Researcher: The target is a bacterial DUF1801 domain-containing protein: MLELRELIFQTASAVEGAGEIQETLKWGEPAYLTTKTRAGTTVRIGWKANAPERYAMYFHCQTNLIDTFRTLFPDDLRFEGNRAIVFDVGESIPREALSRCVAAALTYHLRKRKGKKPKPRTSR

The starting minibinder is: NRKKLIKKIEREAIELEKEIEREGMEMNKKYGLEEDAFSNYKDMVEMYVYNIFELADKNPKKGLKMLKKFRTKFSKKLMKLVKEAIKRQQ

In silico complex, binder last:
Amino acid sequence: MLELRELIFQTASAVEGAGEIQETLKWGEPAYLTTKTRAGTTVRIGWKANAPERYAMYFHCQTNLIDTFRTLFPDDLRFEGNRAIVFDVGESIPREALSRCVAAALTYHLRKRKGKKPKPRTSR
Amino acid sequence: NRKKLIKKIEREAIELEKEIEREGMEMNKKYGLEEDAFSNYKDMVEMYVYNIFELADKNPKKGLKMLKKFRTKFSKKLMKLVKEAIKRQQ
């Protein structure tokens, strides 16, 4: 669990535009937000109920990020539904692939903005 | 002024989100909401808050309108999940 937290912060510091990450609780789970920049969508970490040997990293399903990750990393990562990358305790974490997924989430809105010329917006 | 209204909208949206989270978690604990439906509910709440923030930056009056609908919109959705869960237990 601490390894995933560390990876999220390391990824955020390495990727341009995400800014400072806010760590908080959302729905009782650790959540990682780009509150100041609004550059990305929320990444969450959670345990499976009644399965203490399994945990997951959750992404917003409305972004279709999981479908993208499934296409890019079909052999590196295990997915559940339209929002989760799943892990077993003791399993080696594929840090390179996962870091790319986290980076995509933390810059999701920023990347959509770069597809348009910025309008005059005074504060963000 | 404009900046003060935007910050007020953002503060109230965060407060409402916390209340909605508490109620959702309470109902899930009490009734055992269907996992996929509850997960979608969570995502919709979080995206609604993001959309309030983005709209308020462009047009605070419209952002405020969206904020005022927040509670009612998600109370109705949560009630549907609870009714479904109760039917499954019968």
């Amino acid at each position: 669990m601490l390894e995933l937290r560390e990876l999220i912060f390391q990824t955020a510091s390495a990727v341009e535009g995400a800014g400072e990450i806010q760590e908080t609780l959302k729905w009782g789970e650790p959540a990682y937000l780009t509150t100041k920049t609004r550059a990305g969508t929320t990444v969450r970490i959670g345990w499976k109920a009644n399965a203490p040997e399994r945990y997951a990293m959750y992404f917003h399903c409305q972004t279709n990020l999981i479908d993208t990750f499934r296409t890019l990393f079909p052999d590196d990562l295990r997915f559940e539904g339209n929002r989760a990358i799943v892990f077993d305790v003791g399993e080696s974490i594929p840090r390179e692939a996962l870091s790319r997924c986290v980076a995509a989430a933390l810059t999701y809105h920023l990347r959509k903005r770069k597809g348009k010329k910025p309008k005059p917006r005074t504060s963000r | 002024n404009r900046k003060k209204l935007i910050k007020k909208i953002e503060r109230e949206a965060i407060e409402l989100e916390k209340e909605i989270e508490r109620e959702g978690m309470e109902m899930n604990k009490k009734y055992g909401l269907e996992e996929d439906a509850f997960s979608n509910y969570k995502d919709m709440v979080e995206m609604y808050v993001y959309n309030i923030f983005e709209l308020a930056d462009k047009n605070p009056k419209k952002g405020l309108k969206m904020l005022k609908k927040f509670r009612t919109k998600f109370s109705k959705k949560l009630m549907k999940l609870v009714k479904e869960a109760i039917k499954r237990q019968q």

How does it sit?

Modeller: Binder helix 1 meets target K26 and W27, while helix 2 runs past target W27, R83, H60, Q62, H109 and R38. The structures and outcomes here are a model's predictions, plausible but untested by experiment.

Researcher: What about E to L at position 21 with G to I at position 24?

Modeller: The mutant ranks far worse, with no reliable binding pose. Binder E21 had a salt bridge to target K26 and a hydrogen bond to the W27 backbone, which leucine's side chain cannot make. Binder G24 only grazed target W27. Either mutation could be responsible.

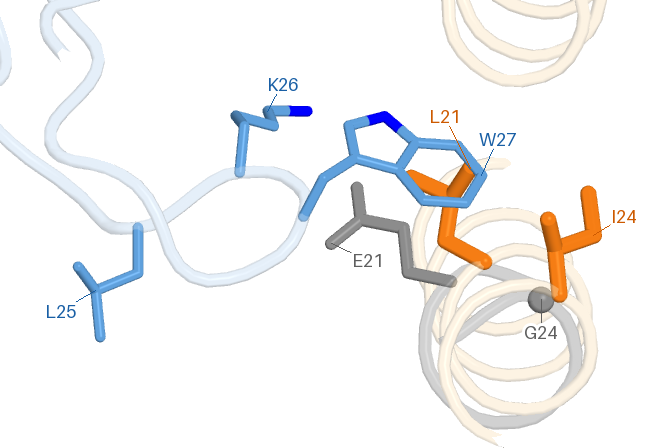
E to L at position 21 and G to I at position 24, overlaid on the earlier pose near target K26 and W27, with old side chains gray, new ones orange and target residues blue. Throughout, dashed lines are the polar contacts of just the one model drawn; the discussion ignores those that don't recur across predictions.

Researcher: Y to F at position 50?

Modeller: That is predicted to be harmless, without improving on the start. The ring still rests against target R38 and H109, so the lost hydrogen bond to H109 seems dispensable.

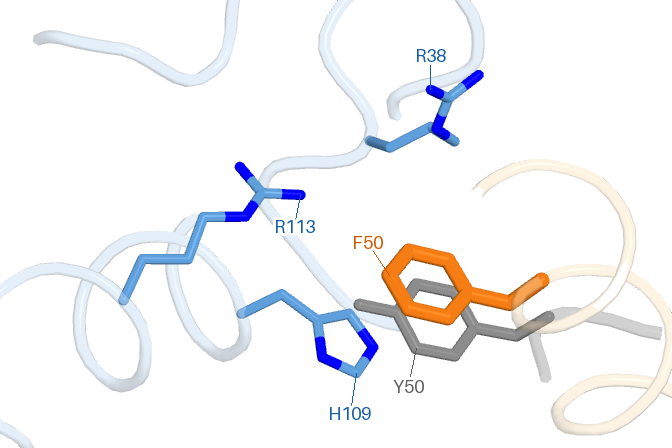
Y to F at position 50, beside target R38 and H109.

Researcher: E to L at position 21 alone?

Modeller: It comes out far behind in the prediction, again without a trustworthy pose. This mutation suffices for the damage, probably by removing the carboxylate's polar contacts with target K26 and W27.

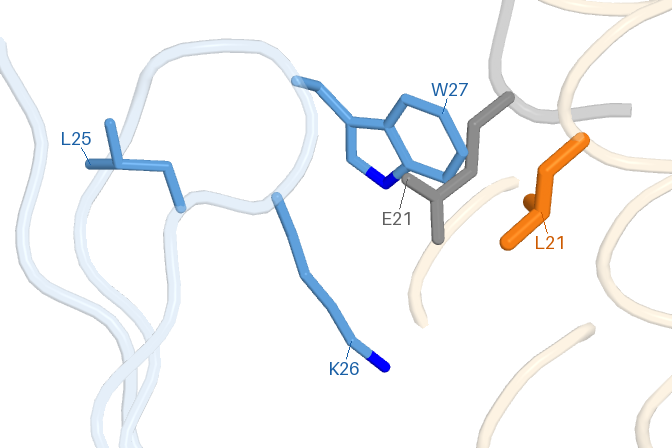
E to L at position 21, near target K26 and W27.

Researcher: D to Q at position 43?

Modeller: Predicted affinity is lower. Binder D43 formed salt bridges with target R44 and R83, lay against H60 and C61, and hydrogen-bonded to the C61 backbone. Glutamine merely leans on R83, and new contacts between binder E35 and target A49 do not compensate. This basic site appears to suit a short acid.

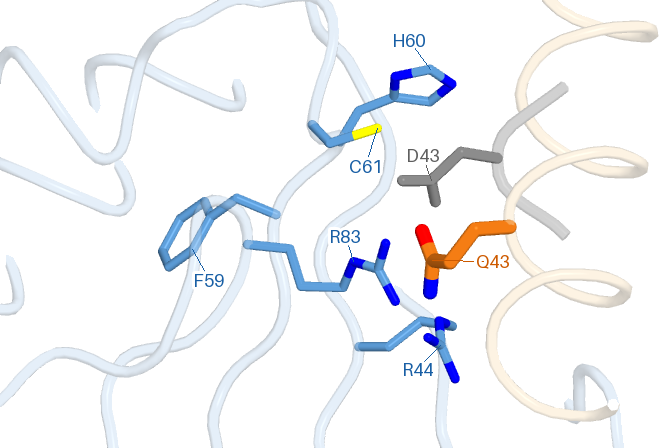
D to Q at position 43, among target R44, H60, C61 and R83.

Researcher: E to Y at position 17 with E to V at position 46?

Modeller: The pair ranks far worse, and its placement becomes uncertain. Binder E17 paired with target K26, and binder E46 hydrogen-bonded to target H60. Both acids go at once, so their roles cannot be separated.

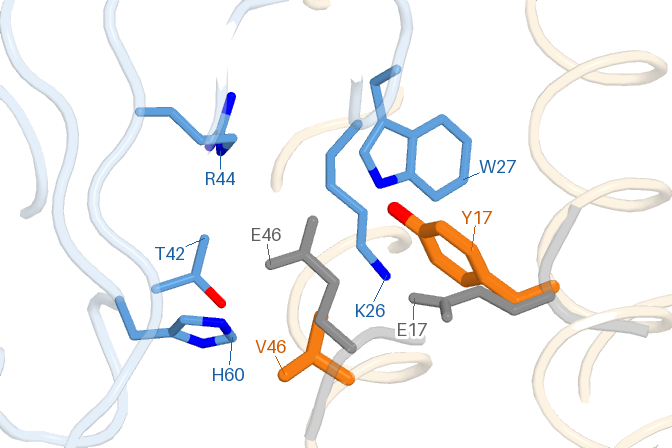
E to Y at position 17 and E to V at position 46, overlaid on the earlier pose near target K26 and H60.

Researcher: D to E at position 57?

Modeller: The prediction is about level, so the start remains the current lead. The longer acid keeps the salt bridge to target R38, and binder Y50 adds a hydrogen bond to target R113 without evident benefit.

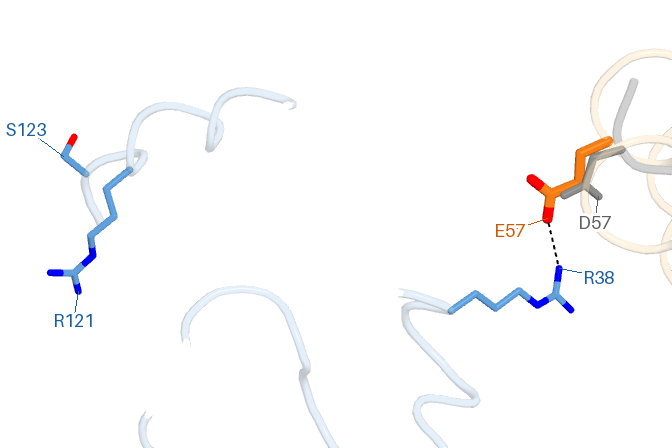
D to E at position 57, beside target R38.

Researcher: E to R at position 21?

Modeller: This is predicted to be very harmful, leaving no dependable pose. Arginine would put positive charge beside target K26, but uncharged leucine fares badly too, so the missing carboxylate is the likelier shared cause.

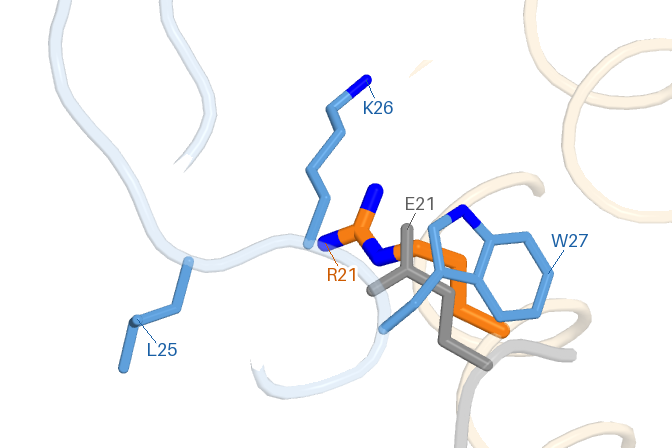
E to R at position 21, near target K26 and W27.

Researcher: M to S at position 44?

Modeller: It comes out ahead in the prediction and becomes the current lead. Methionine hardly reached target Q62, whereas serine hydrogen-bonds to it, suggesting that a small hydroxyl suits this amide. Binder Y50 also gains a hydrogen bond to target R113.

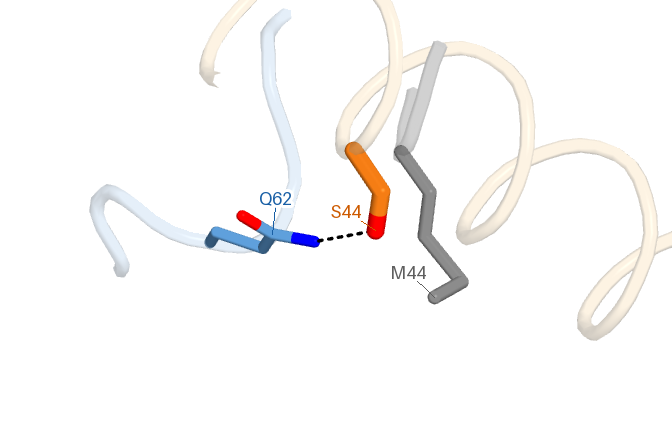
M to S at position 44, beside target Q62.

Researcher: S to G at position 39 with F to Q at position 53?

Modeller: Predicted affinity is higher, and both mutations join the current lead. Where serine rested against target R83, glycine's backbone hydrogen-bonds to it. Glutamine lies against target R38, as phenylalanine did. Binder N40 shifts from target R83 to C61 and N82, and binder K42 gains a salt bridge to target E29, while binder E21 loses its bridge to target K26. Neither mutation can be credited alone.

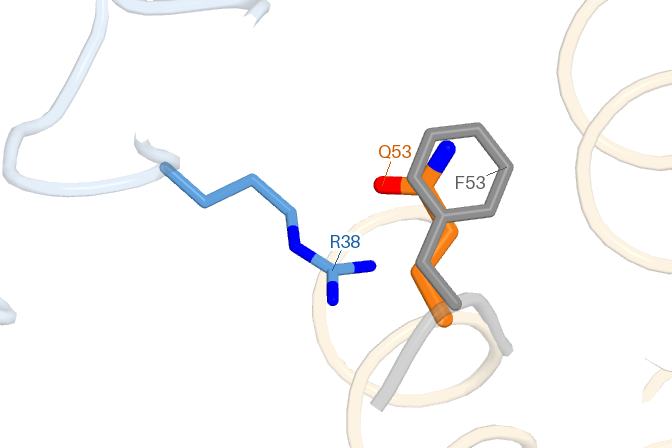
F to Q at position 53, beside target R38.

Researcher: F to M at position 38 with K to I at position 42?

Modeller: This mutant ranks worse than the current lead. Both new side chains still touch target W27, but isoleucine cannot pair with target E29, and binder E21 loses its hydrogen bond to the target W27 backbone. The missing charge, the missing aromatic ring or both may matter.

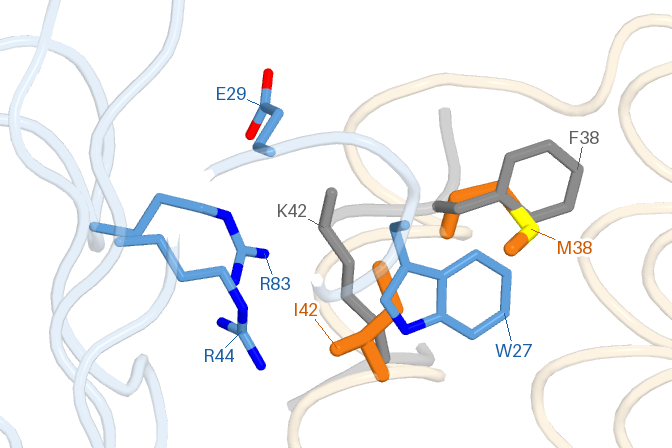
F to M at position 38 and K to I at position 42, near target W27 and E29.

Researcher: K to R at position 42 with E to I at position 54?

Modeller: Together they come out behind in the prediction. Arginine stays against target W27 and near the like-charged R44, but misses E29. Isoleucine gives up binder E54's salt bridges to target R38 and R113. Either loss could contribute.

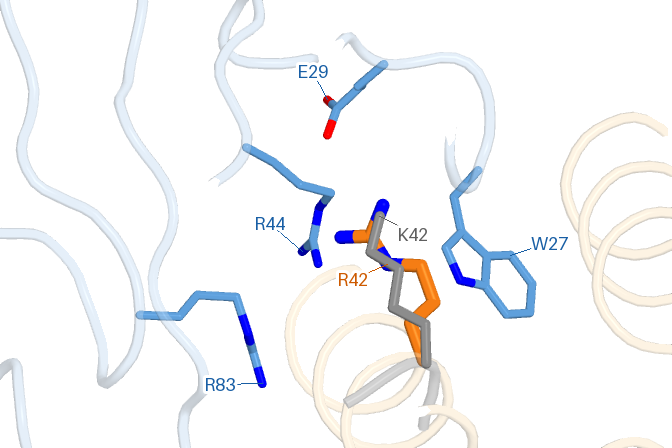
K to R at position 42, near target W27, E29 and R44.

Researcher: I to L at position 14 with E to D at position 46?

Modeller: The mutant ranks better and becomes the current lead. Binder position 14 has no lasting target contact either way. Aspartate keeps a hydrogen bond to target T42 but drops glutamate's bond to that residue's backbone and its salt bridge to target R44. The contacts do not explain the gain.

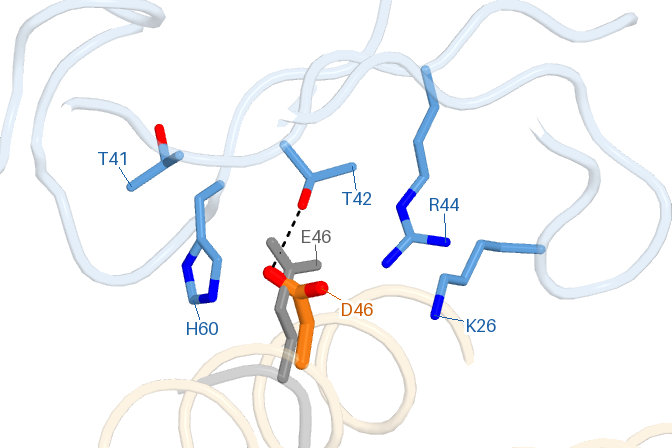
E to D at position 46, near target T42 and R44.

Researcher: Y to N at position 41?

Modeller: Predicted affinity is much lower, and no credible pose emerges. Binder Y41 lay against target W27, and small, polar asparagine probably cannot replace that aromatic surface.

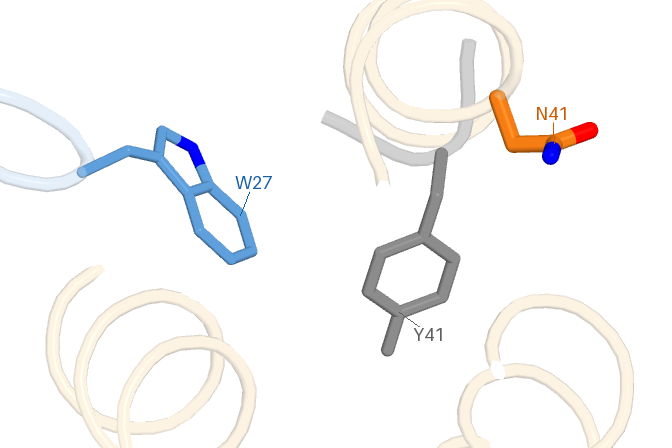
Y to N at position 41, overlaid on the earlier pose beside target W27.

Researcher: S to E at position 44 with D to E at position 46?

Modeller: The combination is predicted to be harmful. Binder E46 recovers its bonds to the target T42 backbone and R44, but binder E44 only brushes target Q62, losing serine's hydrogen bond. Binder V45 also leaves target W27. This fits a preference for serine at 44, though the mutations are not separated.

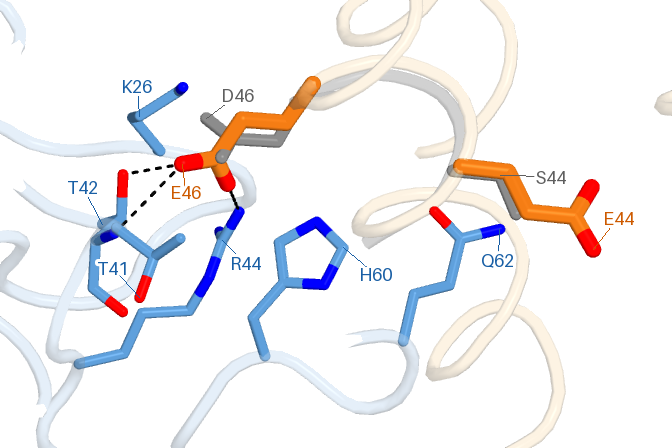
S to E at position 44 and D to E at position 46, near target Q62, T42 and R44.

Researcher: E to I at position 10 with Y to F at position 50?

Modeller: It ranks about level, and the current lead stays. Binder E10 has no persistent target contact in this lead, and isoleucine scarcely reaches target R38. Phenylalanine again keeps the packing on target R38 and H109 without the hydrogen bond.

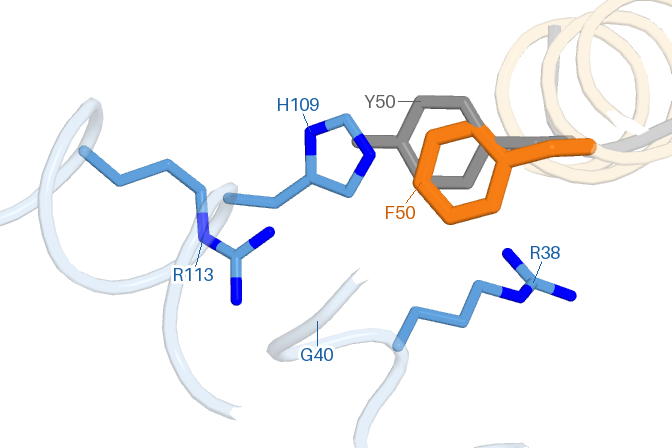
Y to F at position 50, beside target R38 and H109.

Researcher: E to L at position 35 with K to D at position 42?

Modeller: The mutant comes out far behind in the prediction. Leucine loses the salt bridge to target K48. Aspartate trades target E29 for bridges to K26 and R44 and a hydrogen bond to W27, while binder V45 slips off that tryptophan. New salt bridges need not help, though the blame cannot be apportioned.

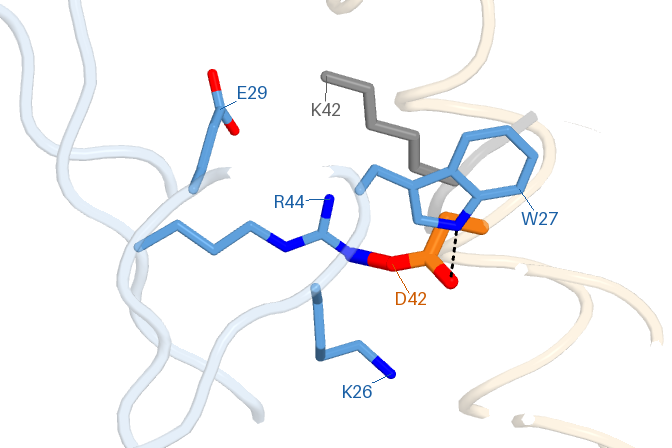
K to D at position 42, among target K26, W27, E29 and R44.

Researcher: M to H at position 25 with N to V at position 40?

Modeller: That ranks far worse. Histidine largely loses methionine's contact with target W27, and valine stays against target C61 but cannot hydrogen-bond to N82. Either change could account for it.

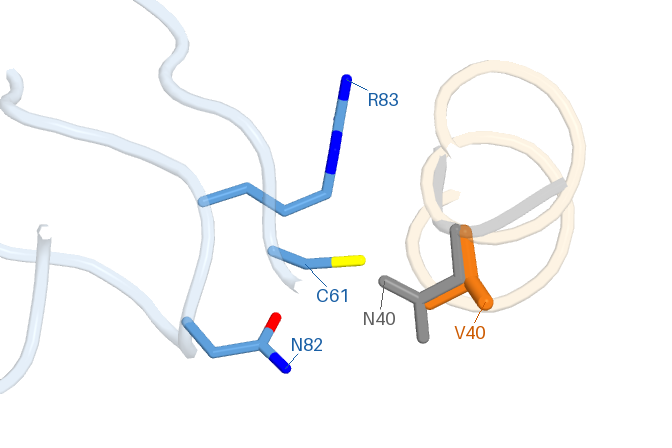
N to V at position 40, near target C61 and N82.

Researcher: Which design is best overall?

Modeller: The one with binder L14, G39, S44, D46 and Q53, which ranks far better than the start and has a confidently predicted interface: NRKKLIKKIEREALELEKEIEREGMEMNKKYGLEEDAFGNYKDSVDMYVYNIQELADKNPKKGLKMLKKFRTKFSKKLMKLVKEAIKRQQ

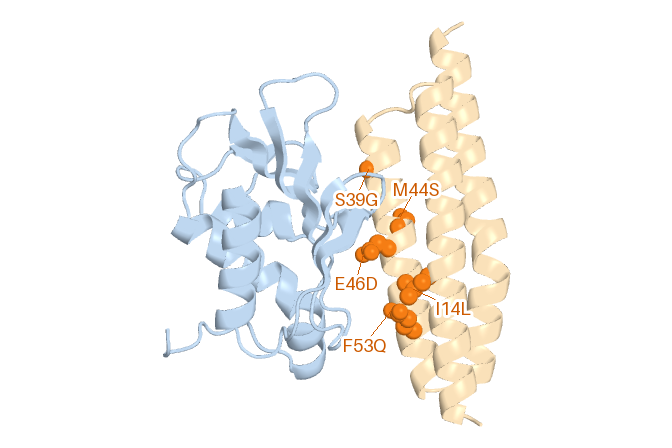
The final complex, with the target pale blue, the binder pale orange and side chains that differ from the start as orange spheres.

Researcher: What does this target want from a binder?

Modeller: The predictions favor hydrophobic packing around target W27 from binder M25, F38, Y41 and V45, with the clearest evidence for Y41. Single mutations also support glutamate at binder position 21 beside target K26 and W27, aspartate at 43 by target R83 and C61, and serine at 44 for target Q62. Tyrosine or phenylalanine serves at 50, and either acid at 57.

Paired mutations suggest, less firmly, keeping binder E17, E35 and E54 opposite target K26, K48 and R38, binder K42 for target E29, and binder G39, N40 and D46 for hydrogen bonds to target R83, N82 and T42. The predictions argue against removing the acids at 21 and 43, thinning the packing around target W27, or assuming that extra salt bridges will improve a design.